# Nanobody design against a PemK/MazF family toxin

Target, a type II toxin-antitoxin system PemK/MazF family toxin from Streptosporangiales: MPHPSDPPKRGEIYWVDHNPARGSEQAGMRPGVIISRDSFNSRMRVVVVATMTSQVKPSLTKVAVMLPRNQPLKKEGQILSFQIMTIDKARLGGYMGCLDKNQIEDLKESLRFVWDL

Starting nanobody, numbered sequentially along the chain: QVQLVESGGGLVQAGGSLRLSCAASGRNLSDGTMAWFRQAPGKEREFVAAVGADGGTLYADSVKGRFTISRDNAKNTVFLQMNSLKPEDTAVYYCAATVEDIDFIEVGEMDYWGQGTQVTVSS

Co-folded model of the target and the binder:
């Protein structure tokens, strides 16, 4: 239901191109969630995203965020808080949805853990 | 039972154009994602373009602005218009599809695959 923000906001999910594959990740078009703060996103040409996967690994408790199906993506997935990248705003694909407030708090906790903050 | 058949591949000079078609039979695929992938010799299969059930399109960065995906649900067919072709576009192009729309457009998420059509771009 929510429309994409201009500039993009933290918690919004966009298609991101992962071609060619990097490391063990599979090449393809995957969702990425904006993790950079709104004031950064409004002032910079880039945003910072965390990648997501449909290959859920329940053992990744503190370094990942579980997303149930339809909340907000069609399939269940996992945000990988340790797998972040800087992307030019012009390279963001189409808008896919937005995290709810509880999911954003889970993401913030996961990011704090990864960075030991 | 479900078959995807690609056509329209061939040899073309750099800067030229080709139009690929993929006709599906055995199941109506209008509720799913239809996509093109490609595989160059010695490389892994990579995403090229996709179109969802709602008509939304996605493109790999390497082809954005040069390639256009479209679908004709009445003919159960997806197309890929390829303009401004480069030697780097040389590959076998595969049509792929899913029964329902997906949020991760990757090789392992596709339900059906075509046999592929060769595209060769000479300099």
């Amino acid at each position: 239901m929510p429309h994409p923000s201009d500039p993009p906001k933290r918690g919004e999910i966009y298609w991101v191109d992962h071609n060619p594959a990097r490391g063990s990740e599979q090449a393809g078009m995957r969702p990425g969630v904006i993790i950079s703060r709104d004031s950064f996103n409004s002032r910079m040409r880039v945003v910072v995203v965390a990648t997501m996967t449909s290959q859920v690994k329940p053992s990744l408790t503190k370094v990942a965020v579980m997303l149930p199906r339809n909340q907000p993506l069609k399939k269940e997935g996992q945000i990988l808080s340790f797998q972040i990248m800087t992307i030019d705003k012009a390279r963001l694909g189409g808008y896919m949805g937005c995290l709810d407030k509880n999911q954003i708090e889970d993401l913030k906790e996961s990011l704090r853990f990864v960075w030991d903050l | 039972q479900v078959q995807l058949v690609e056509s329209g591949g061939g040899l073309v000079q750099a800067g030229g154009s080709l139009r690929l078609s993929c006709a599906a039979s055995g199941r109506n695929l209008s509720d799913g994602t239809m996509a093109w992938f490609r595989q160059a010799p010695g490389k892994e299969r990579e995403f090229v373009a996709a179109v969802g059930a709602d008509g939304g399109t996605l493109y790999a960065d390497s082809v954005k602005g040069r390639f256009t995906i479209s679908r004709d649900n009445a003919k159960n067919t997806v197309f890929l218009q390829m303009n401004s072709l480069k030697p780097e576009d040389t590959a076998v192009y595969y049509c792929a599809a899913t029964v329902e729309d997906i949020d991760f457009i990757e090789v392992g998420e596709m339900d059906y695959w075509g046999q592929g059509t060769q595209v060769t771009v000479s300099s």

All structures and binding changes here are computer predictions, not laboratory measurements.

## CDR2 and the middle of CDR3

The first mutant is L58I/F104M. In the starting design, Leu58 of CDR2 rests against the target's Trp15 and Met29, while Phe104 of CDR3 sits among target residues Arg30, Pro31, Met52, Thr53, Ser54 and Leu73. Predicted binding is weaker, and the starting design remains the parent. The mutant cannot be placed reliably on the target. Flexible methionine may fill the site less well than a flat ring, though the altered branching at 58 could also matter.

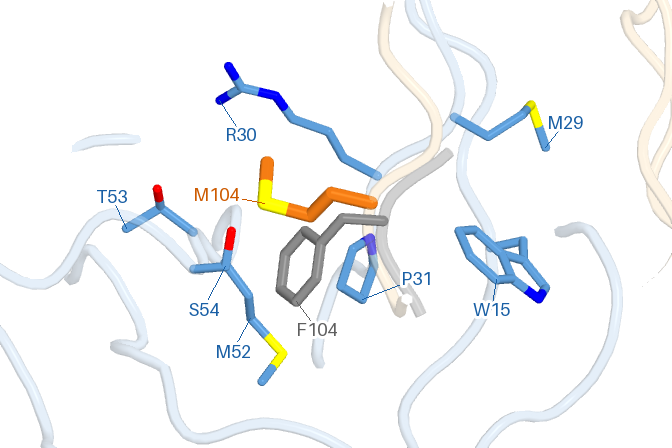
F104M beside target residues Arg30, Pro31 and Met52 to Ser54, with the old side chain in gray, the new one in orange and the target in blue. In every panel, a dashed line is a polar contact in that particular model; the text counts only contacts that most of the models share.

L58Y/D103T replaces the same leucine along with Asp103 of CDR3, which touches the target's Leu73, Lys74 and Met96 and hydrogen bonds to the backbone of Lys74 and Lys75. The pair is predicted to diminish binding greatly and is dropped. No dependable binding mode emerges. Threonine lacks a carboxylate to accept those bonds, and tyrosine adds bulk at 58, so either could be responsible.

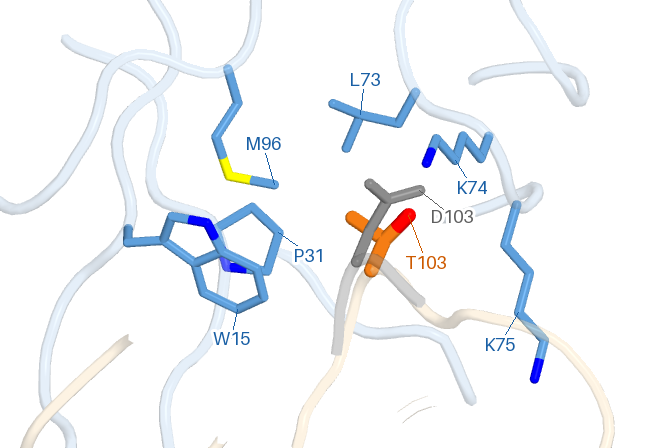
D103T with the target's Leu73, Lys74, Lys75 and Met96.

In Y59N/I105P, the outgoing Tyr59 of CDR2 only grazes the target's Met29. Ile105 of CDR3 leans on the target's Trp15 and makes a backbone-to-backbone hydrogen bond with Met29. Predicted binding is much weaker, so the parent stays. The mutant's position is uncertain, but proline has no amide hydrogen and restricts the backbone, which plausibly disrupts the pairing with Met29.

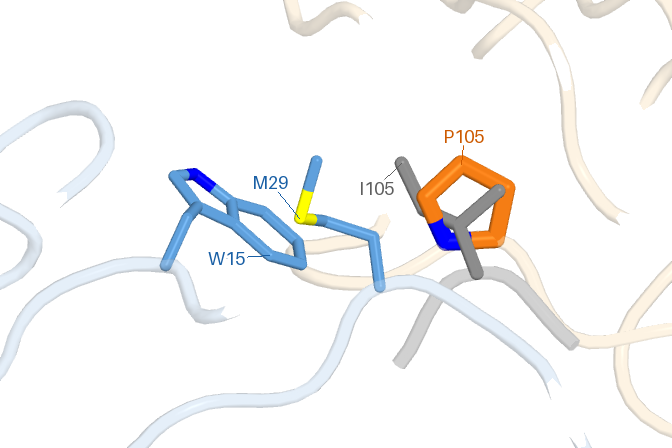
I105P, laid onto the parent's pose, near the target's Trp15 and Met29.

F104A/I105L changes both the ring beside the target's Pro31 and Met52 and the isoleucine against its Trp15. This mutant is predicted to diminish binding sharply and is set aside. It has no well-defined pose. Shrinking the ring to a methyl group probably leaves much of its site empty, although leucine's share in the loss is unknown.

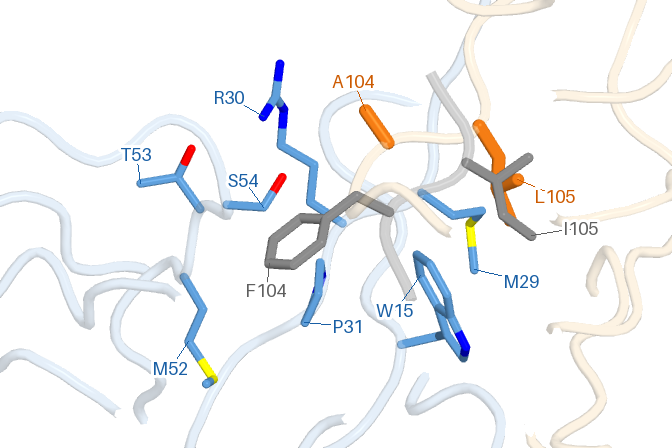
F104A/I105L among target residues Trp15, Met29, Pro31 and Met52.

D103N/E106D alters Asp103, bonded to the target backbone at Lys74 and Lys75, and Glu106 of CDR3, which touches the target's Gln26 and forms a salt bridge with Arg30. Predicted binding is weaker, and neither change is kept. The complex is again too uncertain to inspect. Both changes look conservative, but one removes a charge near target lysines and the other shortens an acid's reach.

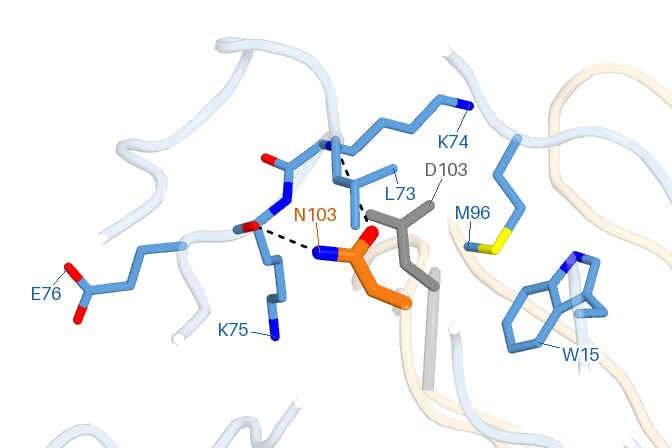
D103N next to the target's Leu73, Lys74, Lys75 and Met96.

## The site around target Pro31 and Thr53

I102V/F104Y changes Ile102 of CDR3, which just brushes the target's Trp15, and Phe104, whose contacts include the target's Pro31, Met52 and Thr53. Predicted binding is stronger, and this mutant becomes the parent. Tyr104 keeps the ring's contacts except Leu73 and adds a hydrogen bond to the target's Thr53 backbone. Val102 stays marginal, and the binder's Asp103 loses its bond to target Lys75. The likeliest source of the gain is tyrosine's hydroxyl, which suits a site edged by polar backbone groups.

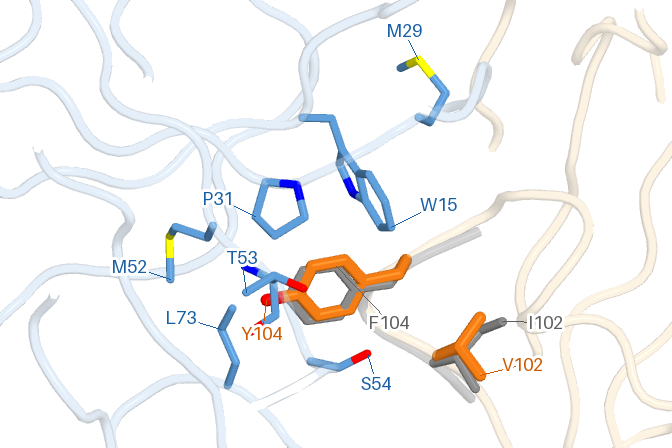
I102V/F104Y with target residues Trp15, Pro31, Met52, Thr53 and Ser54.

G32A/Y104F changes Gly32 of CDR1, which has no consistent target contact, and Tyr104, now bonded to the target's Thr53. The pair is predicted to diminish binding and is not kept. Phe104 loses that bond and the Arg30 contact while regaining Leu73, and Ala32 stays clear of the target. Gains elsewhere, including a backbone bond between binder Val107 and target Ala27, do not compensate. This supports a role for the hydroxyl, though an indirect effect of Ala32 remains possible.

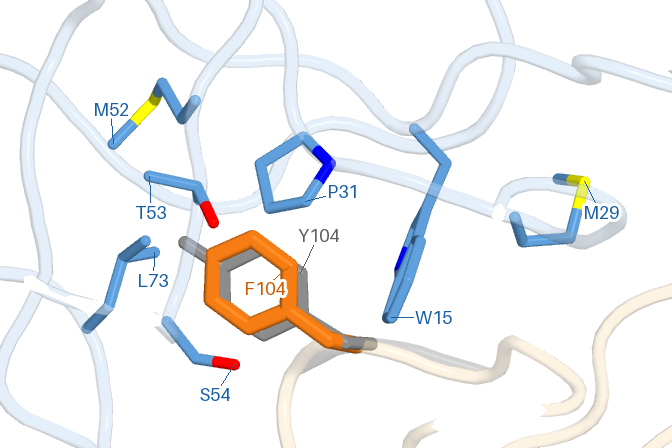
Y104F beside the target's Pro31, Met52, Thr53, Ser54 and Leu73.

Y104S/I105E replaces the tyrosine at the target's Thr53 and the isoleucine at its Trp15 and Met29. Predicted binding is far weaker, leaving the parent unchanged. No trustworthy pose is found. Serine offers a hydroxyl without the ring's reach or surface, and glutamate brings charge to a nonpolar patch, so both are plausible causes.

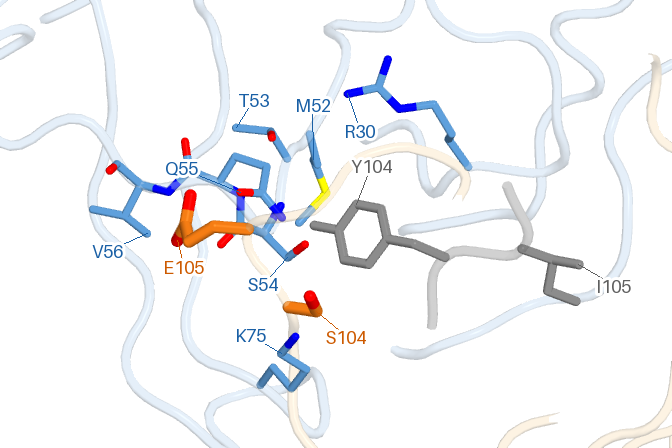
Y104S/I105E, laid onto the parent's pose, with the target's Arg30, Met52, Thr53 and Ser54.

## The flanks of CDR3, near target Lys74, Arg30 and Gln26

D101S/E106I removes two acids from CDR3. In the parent, Asp101 makes only glancing contact with the target's Lys74, and Glu106 forms its salt bridge with Arg30. The mutant is predicted to boost binding greatly and becomes the parent. Ser101 settles against Lys74, and Ile106 lies against the target's Gly28 and Arg30. The binder's Ile105 also gains contact with target Met29, and its Asp61 with Arg91, while binder Phe47 leaves Gly28. An exposed salt bridge often yields little once the cost of shedding water is paid, so nonpolar contact with the arginine may be worth more. The two contributions cannot be separated.

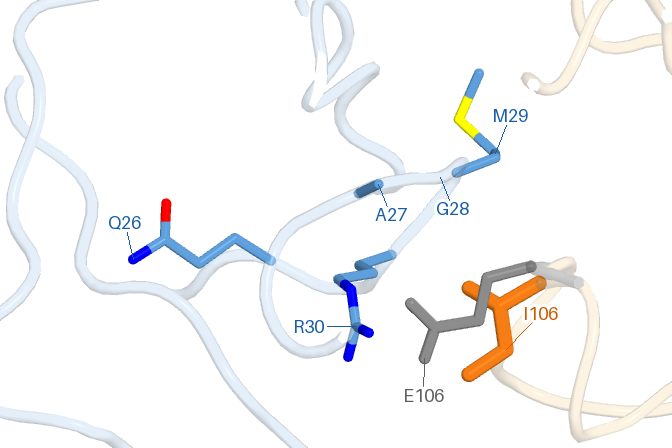
E106I alongside the target's Gln26, Gly28 and Arg30.

Y59P/G108S changes Tyr59, still at the fringe of the target's Met29, and Gly108 of CDR3, which has no lasting target contact. Predicted binding is stronger, and both changes pass into the parent. Ser108 hydrogen bonds to the target's Gln26 through both backbone and side chain, while binder Ile106 loses contact with target Gly28. Pro59 remains peripheral. The new bonds are the most visible explanation, although proline may also help by stiffening CDR2.

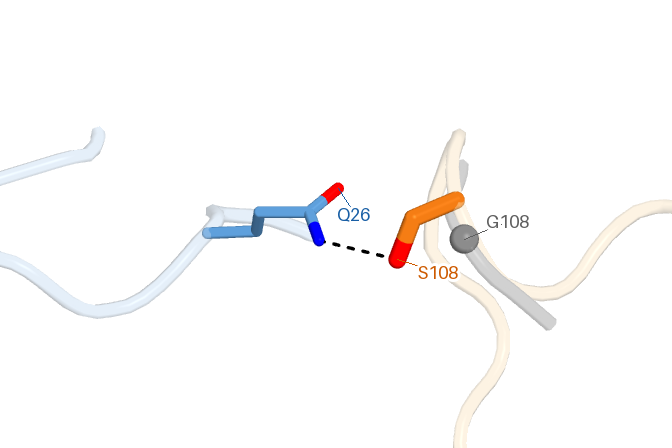
G108S with the target's Gln26.

## Central contacts, from target Trp15 to Lys74

L58F/Y104W enlarges two side chains. Leu58 touches the target's Trp15 and Met29, and Tyr104 by now hydrogen bonds to the backbone of both target Thr53 and Ser54. Predicted binding is much weaker, and the parent is retained. Phe58 keeps leucine's partners. Trp104 reaches the target's Leu73 and bonds to the Met52 backbone in place of Thr53 and Ser54. Losing tyrosine's bonds or crowding either site may be costly, but the contacts alone do not explain so large a drop.

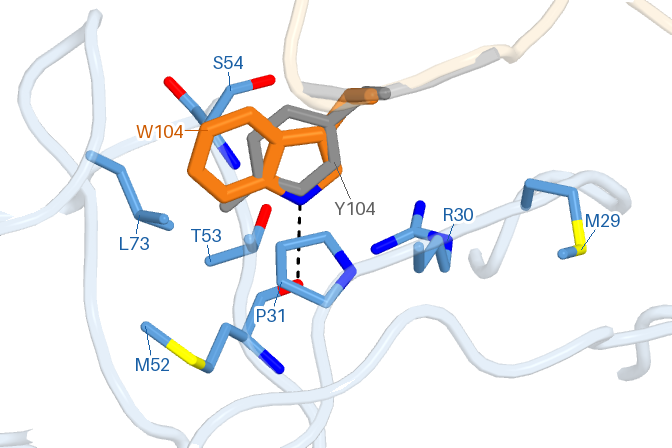
Y104W among target residues Pro31, Met52, Thr53, Ser54 and Leu73.

L58I/D103G changes the leucine on the target's Trp15 and Met29 together with Asp103, which now has both a salt bridge to target Lys74 and a bond to its backbone. These changes are predicted to diminish binding severely and are discarded. The nanobody's placement is unresolved. Glycine removes the carboxylate and probably loosens the loop, though L58I may contribute too.

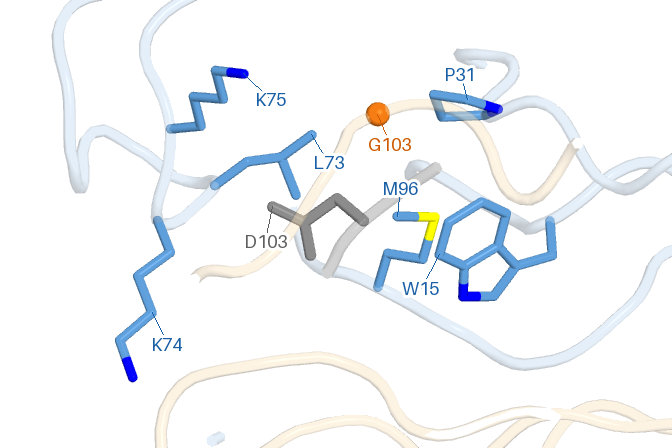
D103G near the target's Leu73, Lys74 and Met96.

D103Y/Y104K replaces the aspartate at the target's Lys74 and the tyrosine at its Thr53 and Ser54. Predicted binding is far weaker, so the parent stands. The nanobody adopts a different pose, in which Tyr103 touches the target's Pro31, Met52, Thr53, Ser54 and Leu73, and Lys104 holds no stable contact. The site appears to attract an aromatic ring even from the neighboring position, but at the expense of the original arrangement.

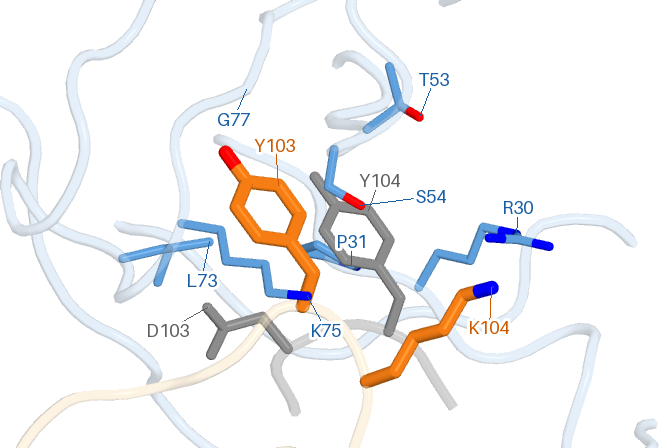
D103Y/Y104K with target residues Pro31, Thr53, Ser54 and Leu73.

## CDR3 along the target's Gln26 to Arg30 stretch and Lys74

S101D/I105M changes Ser101, which lies against the target's Lys74, and Ile105, which touches Trp15 and Met29 and pairs with the Met29 backbone. Predicted binding is weaker, and the mutant is not adopted. Asp101 forms a salt bridge with Lys74, and Met105 keeps isoleucine's partners, but binder Tyr104 loses its bond to target Ser54. The added bridge is evidently not enough. Isoleucine's branched side chain may hold the loop in shape better than methionine does.

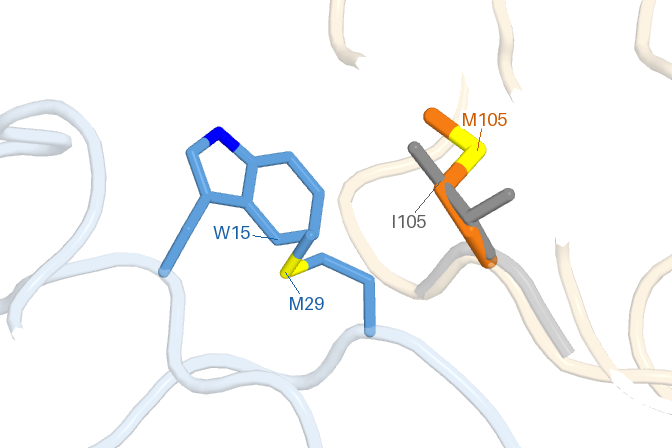
I105M against the target's Trp15 and Met29.

I106E/S108G restores two starting residues, replacing Ile106, against the target's Gln26 and Arg30, and Ser108, hydrogen bonded to Gln26. The pair is predicted to diminish binding, so the parent is kept. Glu106 recovers the Arg30 salt bridge, while Gly108 only skims Gln26. Nonpolar contact and the Gln26 bonds together seem to outweigh the charge pair.

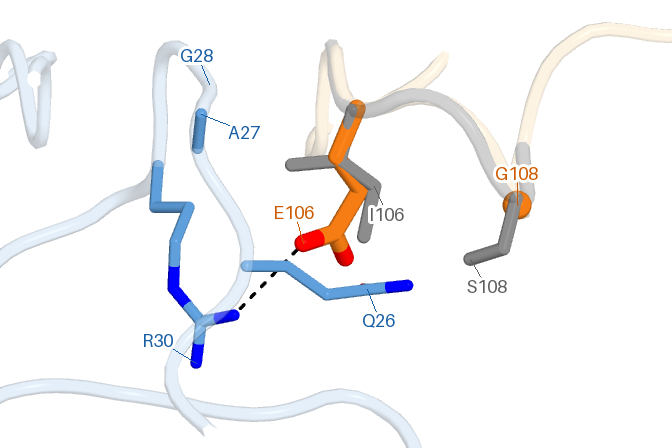
I106E/S108G beside the target's Gln26 and Arg30.

D103P/I106M changes Asp103, engaged with the target's Leu73, Lys74 and Met96, and Ile106, on its Gln26 and Arg30. Predicted binding is much weaker, and both changes are dropped. Pro103 touches only Leu73 and Lys75, losing the bonds to Lys74, and Met106 keeps only Arg30. The binder's Tyr104 also loses its Arg30 contact and Ser54 bond, suggesting that the disturbance spreads along the loop.

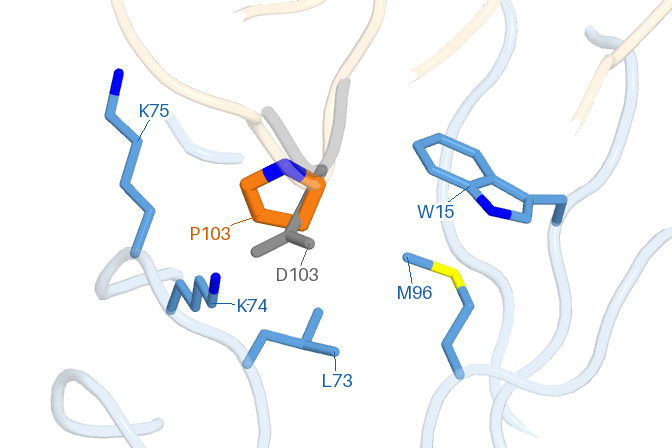
D103P with the target's Leu73, Lys74, Lys75 and Met96.

## The whole interface

The best design is Y59P/D101S/I102V/F104Y/E106I/G108S, with a confidently modelled interface and much stronger predicted binding than the starting nanobody.

Final sequence: QVQLVESGGGLVQAGGSLRLSCAASGRNLSDGTMAWFRQAPGKEREFVAAVGADGGTLPADSVKGRFTISRDNAKNTVFLQMNSLKPEDTAVYYCAATVESVDYIIVSEMDYWGQGTQVTVSS

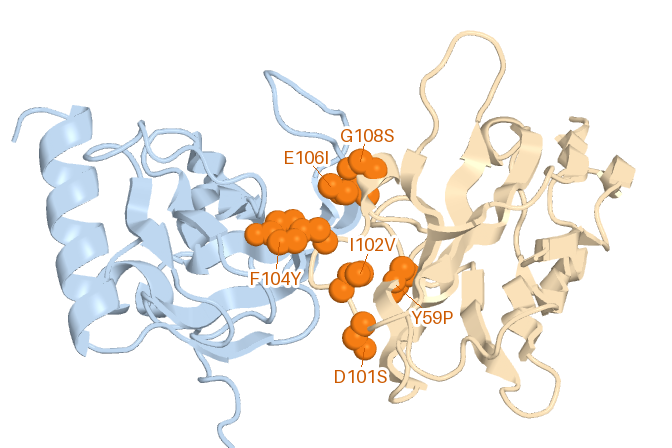
The final complex, with the target in pale blue, the binder in pale orange and side chains that differ from the start as orange spheres.

The predictions favor a CDR3 built around Asp103, Tyr104 and Ile105. Position 103 appears to need a short acid that engages the charge and backbone of the target's Lys74. Position 104 suits an aromatic ring against the target's Pro31 and Met52, preferably tyrosine, which bonds to the backbone of Thr53 and Ser54. At 105, isoleucine covers the target's Trp15 and Met29 while its backbone pairs with Met29.

Around this core, the favored residues are serine at 101, isoleucine at 106 against target Arg30, and serine at 108 for bonding to target Gln26. Binder Leu58 adds to the Trp15 and Met29 patch. The binder's Phe47 on target Met29, Asp61 at target Asp17 and Arg91, and Glu109 paired with target Lys75 also take part but are untested.

The predictions argue against small, flexible or charged side chains at 104, and against tryptophan there. They also disfavor replacing Leu58, Asp103 or Ile105, and adding acids at 101 or 106 merely to make salt bridges. Because every mutant carries a pair of changes, each of these preferences is an inference from combined effects.